# Swaps in a minibinder against an N-acetyltransferase domain-containing protein

Target sequence: MRLIETWLADQERAFDLFAKFPAEETGFENPAAGMNRERFAAYVRGLRDESLGVGLPDGWVPATKYILVNDEGDYVGIFNLRHRLTDFLRNGPGHIGYGVAREYRGHGYATAGLKLTLAKARELGIKEAYLSVHKTNPASLAVQQHCGARIDHEDKTEYYTRIATCTESDGLYARGD

Starting binder: DARREYYAARAARYLRRAARRAKNGDNSSSILREAFLFASAFQGNPEVLEAFKEVLKAVADDDDDDDDDDDD

Here is the predicted structure of the unmutated complex.
Amino acid sequence: MRLIETWLADQERAFDLFAKFPAEETGFENPAAGMNRERFAAYVRGLRDESLGVGLPDGWVPATKYILVNDEGDYVGIFNLRHRLTDFLRNGPGHIGYGVAREYRGHGYATAGLKLTLAKARELGIKEAYLSVHKTNPASLAVQQHCGARIDHEDKTEYYTRIATCTESDGLYARGD
Amino acid sequence: DARREYYAARAARYLRRAARRAKNGDNSSSILREAFLFASAFQGNPEVLEAFKEVLKAVADDDDDDDDDDDD
């Protein structure tokens, strides 16, 4: 399994993947919901700029949106990594948001994709990833806890979690110095 | 420009999500702080302004501000 930056993926397959997500579902937002192919192409060019920090409004940080590709080559999920935190992000959605397409849920793809996204975060120098999860979504909380999340605090609606980006198993494969 | 309108639309969607969280009894001070950040970043944008007003109303209702029965 691997992550591909959205602008490097096959664009017809990326379009088909994003079309599977509503504008908002259990805290996952899809700004591309309902776009035709021409608007989607412009959106994807914007994603590359966002990852490079180009043209961002005040108060926004760079972020990279990845597609998760399974071993069969299917595009199964979308994983967003913000490169740093504002006060807003620190006290809210954090570094990482993700969604797995409905037909691919229940196969461990969220766990695998989150682990891969955490590795990307480490490459950026993020030592502890900040996430959140709705209390009505225990499956997503379980995914985060399976990736080593601790609950830092909560409010009435959400758990706010933290995940170390460097684990003991990284020593076997961590020749990325 | 188109990129600024794109980010304004994202901010408005996030604010509407925050308003839903407030209606469900979330921490009002945290939600208001989030809302002010987005409202100030997109001052003058009508969609952002409307979403910000939704947050303010939702927080006020959560603080035991029932709809007034001011028929008395």

All structures and binding effects here are computed estimates that still need experimental confirmation.

## Alanine 11 to leucine, aspartate 26 to glutamate, phenylalanine 38 to methionine

With these binder swaps, is binding tightened or loosened?

Prediction: Loosened, by the look of it. Neither design can be placed reliably on the target, so contacts cannot explain why. The starting binder remains the parent, the best design so far.

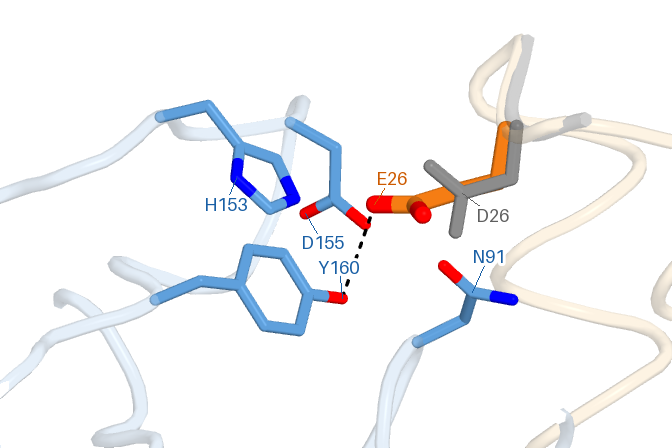
Aspartate 26 to glutamate, with the old binder overlaid on the new pose: old side chain gray, new orange, and target Asn91, His153, Asp155 and Tyr160 blue. Each close-up shows one of several predicted models, with close polar atoms joined by dashes; the text goes by what most predictions agree on, which may be fewer bonds.

## Aspartate 26 to asparagine, glutamate 34 to phenylalanine, alanine 41 to serine

Can these swaps be regarded as beneficial for engaging the target?

Prediction: Yes, and all are kept. The binder now adopts a credible pose, with Phe34 in helix 2 against target Phe88. Loop residue Asn26 grazes target Asp155 and Tyr160, while Ser41 brushes target Asp58. Aromatic packing and reduced negative charge may both suit this acidic surface, but no swap is tested alone.

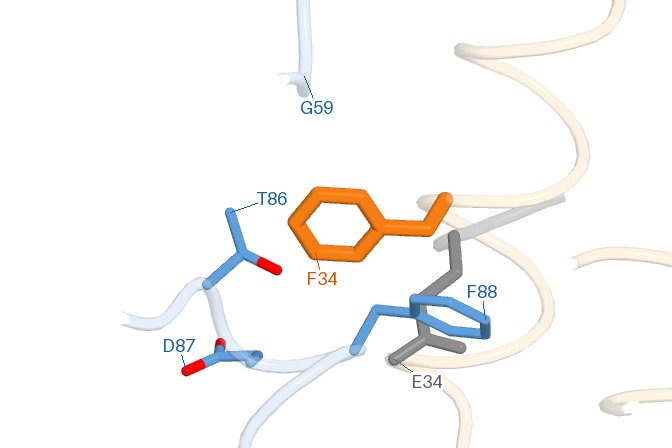
Glutamate 34 to phenylalanine near target Asp87 and Phe88, with the old binder overlaid on the new pose.

## Arginine 21 to lysine, aspartate 66 to asparagine

Does this pair reduce the binder's hold?

Prediction: No, the hold becomes firmer, and both carry forward. In helix 1, Arg21 only skims target Gly92, Pro93 and Tyr160. Lys21 forms salt bridges with target Asp155 and Glu158 and hydrogen bonds to Thr157 and Tyr160. The shorter cation may fit better, although the swap at 66, without lasting contact before or after, could contribute.

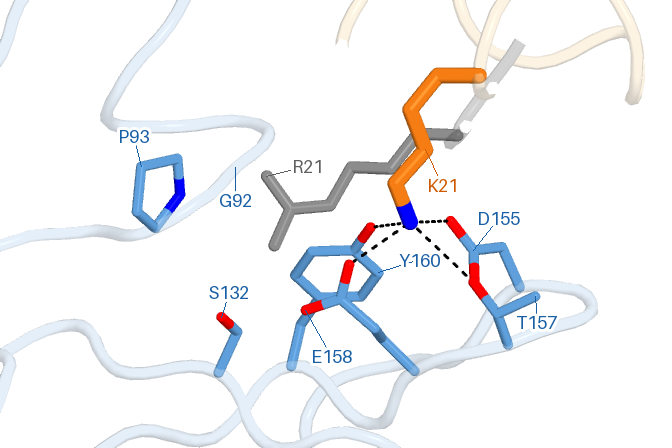
Arginine 21 to lysine near target Asp155, Thr157, Glu158 and Tyr160.

## Alanine 2 to leucine, leucine 37 to glycine

Is binding tighter or looser with these swaps?

Prediction: Tighter, it appears, making this the parent. Position 2 stays off the interface, and Gly37 gives up leucine's packing against target Asp58 and Gly59. Elsewhere, binder Tyr14, Arg17 and Arg20 gain polar contacts with target Arg82, Glu29 and Glu24, respectively. Binder Arg10 leaves target Glu29 and Pro31 but escapes the like charge of Arg82. The pair may let helix 1 settle differently.

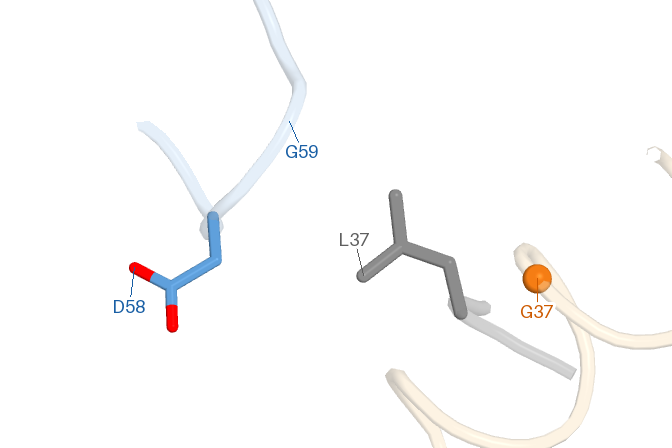
Leucine 37 to glycine near target Asp58 and Gly59.

## Asparagine 24 to alanine

Does this swap benefit engagement of the target?

Prediction: Yes, and it is retained. Asn24 in helix 1 rests against target Thr157, whereas Ala24 only brushes Lys156 and Thr157. The contacts do not explain the gain, though alanine's preference for helices might.

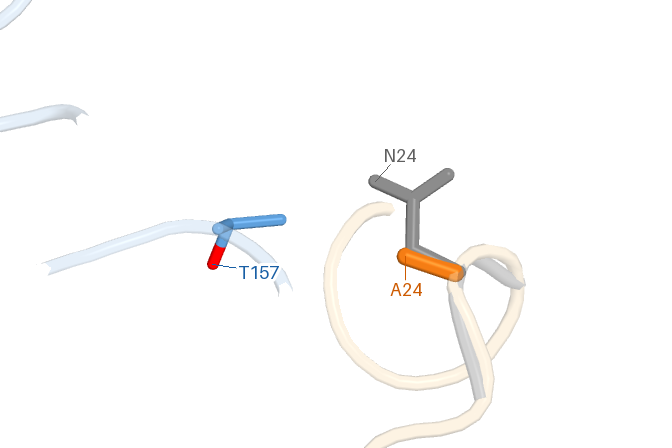
Asparagine 24 to alanine beside target Thr157.

## Tyrosine 6 to aspartate

Does aspartate here weaken the binder's hold?

Prediction: Yes, greatly, so the parent stands. Tyr6 in helix 1 lies against target Pro31 and Tyr43, while the variant has no dependable pose. Losing the ring's packing may remove support that this parent needs.

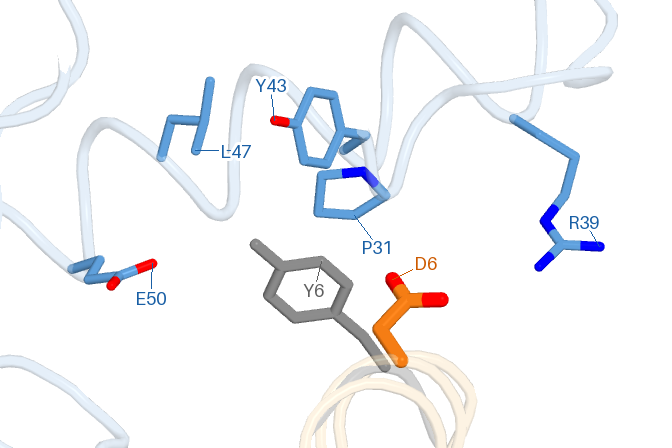
Tyrosine 6 to aspartate near target Pro31, Arg39 and Tyr43, with the variant overlaid on the parent's pose.

## Tyrosine 14 to aspartate

With this swap, does binding tighten or loosen?

Prediction: It loosens sharply, and tyrosine stays. Tyr14 in helix 1 nestles against target Trp60 and Phe88 and hydrogen bonds to Arg82. With aspartate, the binder's placement becomes uncertain, probably because a short, charged group cannot cover that aromatic patch.

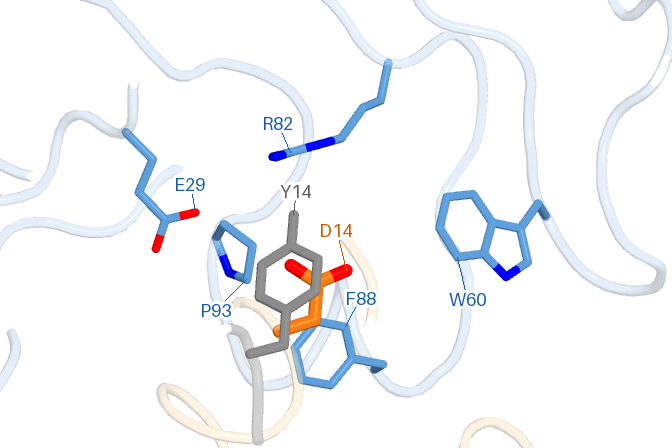
Tyrosine 14 to aspartate near target Trp60, Arg82 and Phe88.

## Phenylalanine 38 to leucine

Can leucine here be considered beneficial?

Prediction: No, it is strongly detrimental and is dropped. Phe38 in helix 2 spans target Trp60 and Phe88, but Leu38 reaches only Trp60. Binder Arg33 also loses its salt bridge to target Asp87. Hydrophobicity alone seems insufficient without the ring's reach and shape.

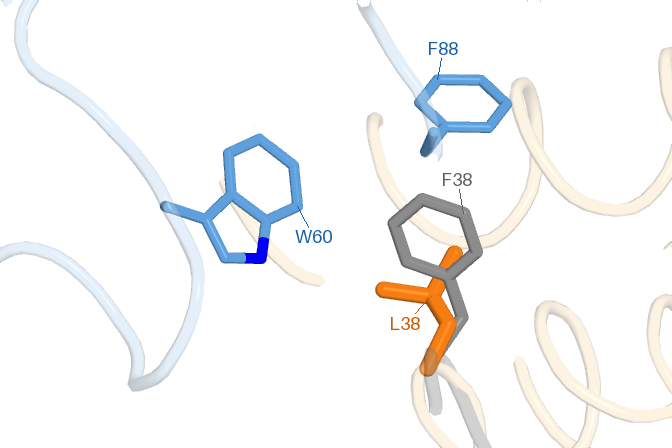
Phenylalanine 38 to leucine beside target Trp60 and Phe88.

## Asparagine 26 to glutamine, phenylalanine 38 to valine

Do these swaps reduce how well the binder holds on?

Prediction: Yes, by a large margin, and neither is kept. Asn26 fits against target Asp155 and Lys156, hydrogen bonding to the latter's backbone, whereas Gln26 merely grazes Asn91, Asp155 and Tyr160. Val38 loses target Trp60 and Phe88. Either loss could outweigh binder Arg3's new contact with target Gly55.

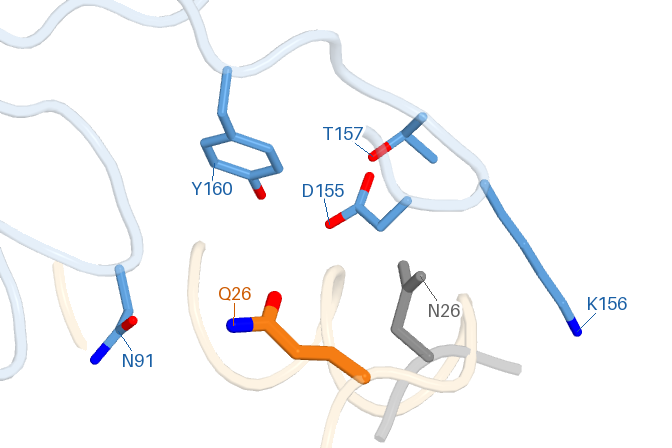
Asparagine 26 to glutamine near target Asn91, Asp155, Lys156 and Tyr160.

## Arginine 13 to leucine

With leucine here, is binding tightened or loosened?

Prediction: Seemingly neither, so the parent remains. In helix 1, Arg13's salt bridge to target Glu29 gives way to packing against Glu24, Glu29 and Pro31. Binder Arg3 and Gly25 also gain contacts with target Gly55 and Lys156, respectively. Gains and losses may cancel.

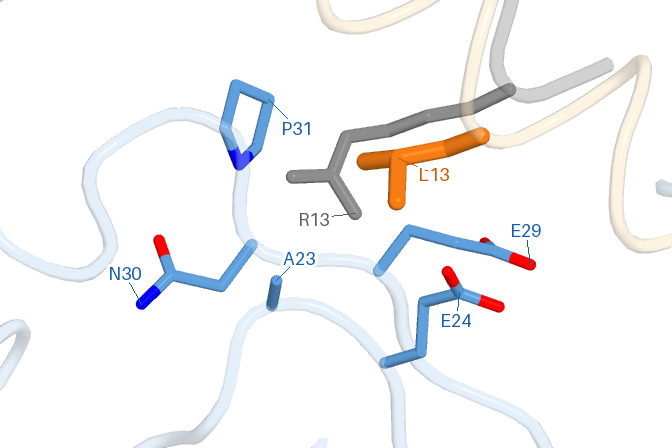
Arginine 13 to leucine near target Glu24, Glu29 and Pro31.

## Alanine 18 to leucine

Is this swap beneficial for engaging the target?

Prediction: Yes, and the variant becomes the parent. Ala18 in helix 1 makes no lasting contact, but Leu18 reaches target Phe88, plausibly extending the hydrophobic interface. Hydrogen bonds also appear from binder Arg17 to target Ser132 and from binder Gly25's backbone to target Lys156.

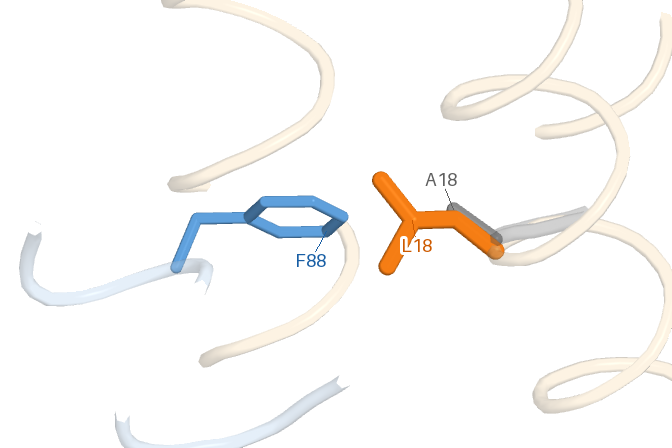
Alanine 18 to leucine beside target Phe88.

## Arginine 10 to glutamine, alanine 12 to valine, serine 30 to leucine

Does this combination lessen the binder's hold?

Prediction: No, the hold is about the same, and none is adopted. Gln10 replaces arginine's salt bridge to target Glu50 with a hydrogen bond to Glu29 while still touching Trp60, perhaps an even trade. Positions 12 and 30 remain off the interface, and binder Tyr6 loses target Pro31.

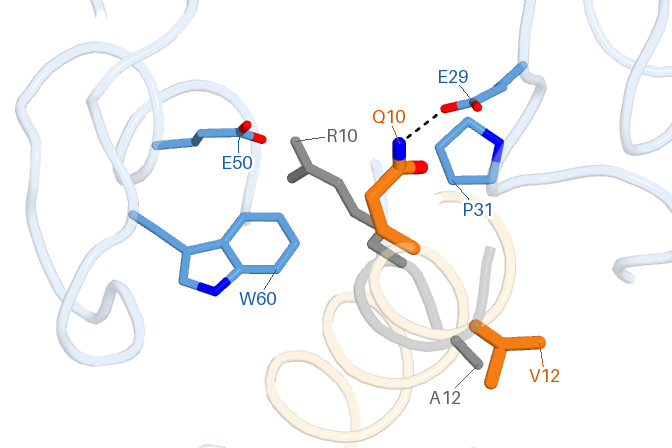
Arginine 10 to glutamine and alanine 12 to valine, with target Glu29, Pro31, Glu50 and Trp60.

## Tyrosine 6 to aspartate, with Leu18 present

In the current parent, does this swap tighten or loosen binding?

Prediction: Apparently neither, and Tyr6 stays. Asp6 exchanges packing against target Pro31 and Tyr43 for a salt bridge to Arg39. This parent differs from the one that suffers badly from the same swap only by Leu18, which may secure the pose enough to tolerate it.

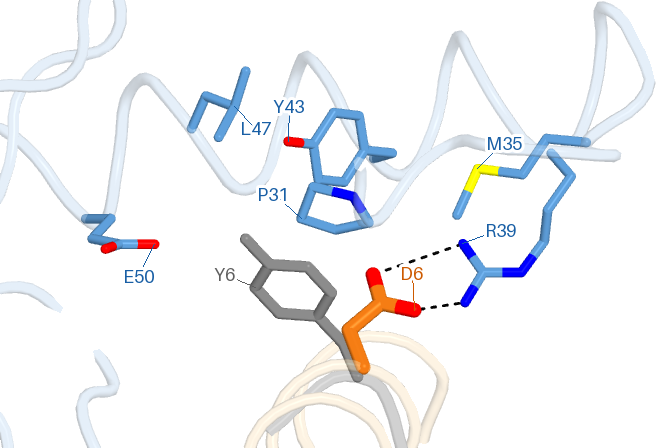
Tyrosine 6 to aspartate near target Pro31, Arg39 and Tyr43.

## Phenylalanine 42 to valine

Can valine here be counted as a benefit?

Prediction: No, it is detrimental and is discarded. Loop residue Phe42 leans on target Pro57 and Trp60, whereas Val42 makes no persistent contact. Valine is probably too short to reach them.

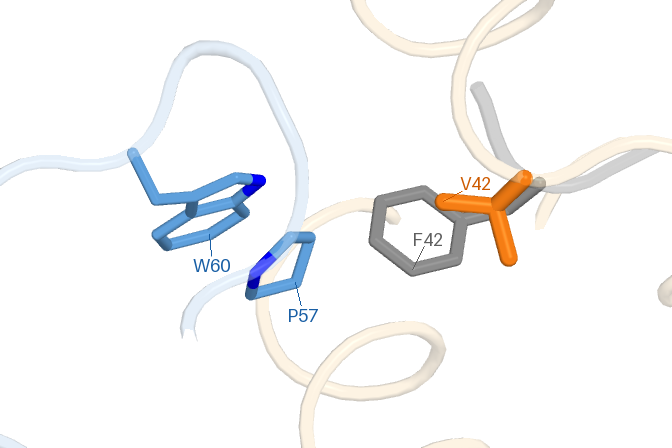
Phenylalanine 42 to valine near target Pro57 and Trp60.

## Lysine 21 to arginine, phenylalanine 38 to methionine

Is the binder's hold reduced by this pair?

Prediction: Yes, so the parent is retained. Arg21 keeps target Asp155 and Tyr160 but loses the salt bridge to Glu158. Met38 keeps target Phe88 but loses Trp60. Binder Arg17 and Leu18 also part from target Ser132 and Phe88, respectively. Both swaps may contribute.

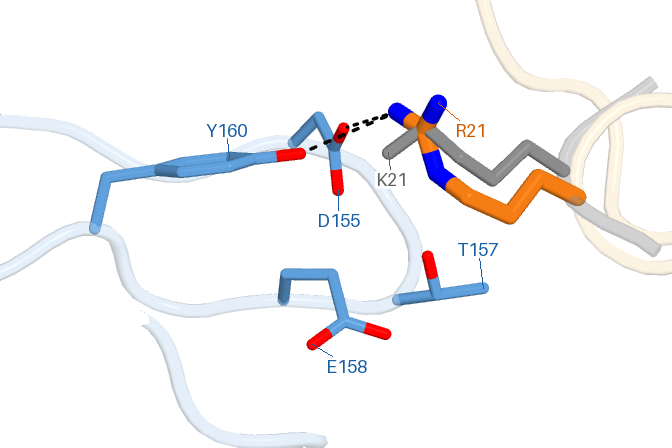
Lysine 21 to arginine near target Asp155, Glu158 and Tyr160.

## Glycine 37 to glutamate, aspartate 69 to proline

With these swaps, is binding tighter or looser?

Prediction: Neither, it seems, and they are not carried forward. Neither position engages the target steadily, before or after. Position 37 therefore appears not to require glycine specifically.

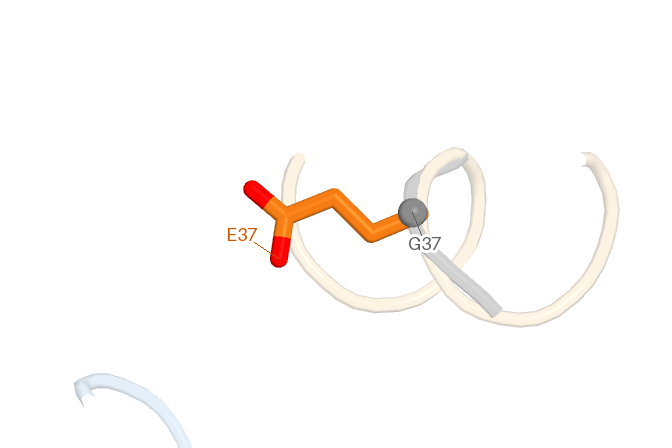
Glycine 37 to glutamate, with no target residue near enough to draw.

## The resulting design

The best design overall is predicted to bind far better than the start. It carries the new residues Leu2, Leu18, Lys21, Ala24, Asn26, Phe34, Gly37, Ser41 and Asn66.

Final sequence: DLRREYYAARAARYLRRLARKAKAGNNSSSILRFAFGFASSFQGNPEVLEAFKEVLKAVADDDDDNDDDDDD

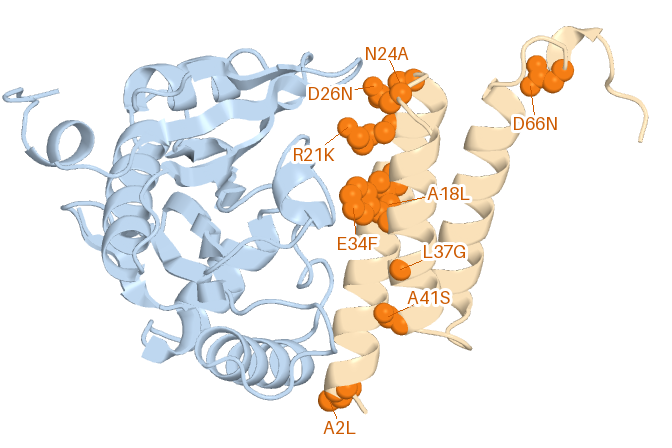
The final complex, with the target pale blue, the binder pale orange and side chains differing from the start as orange spheres.

## What this target wants

The predictions favor large hydrophobic side chains around target Trp60 and Phe88: binder Tyr14, Leu18, Phe34, Phe38 and Phe42. Binder Tyr7 joins this patch, though no variant tests it.

Around that core, they favor Lys21 against target Asp155 and Glu158, and Asn26 against target Lys156's backbone, although neither is tested alone. Binder arginines 3, 10, 17, 20 and 33 add modelled salt bridges to acidic target residues. Positions 10 and 13 tolerate the alternatives tried, as does position 6 once Leu18 is present.

The predictions argue against aspartate at 14, valine at 42 and nonaromatic replacements at 38, even hydrophobic ones.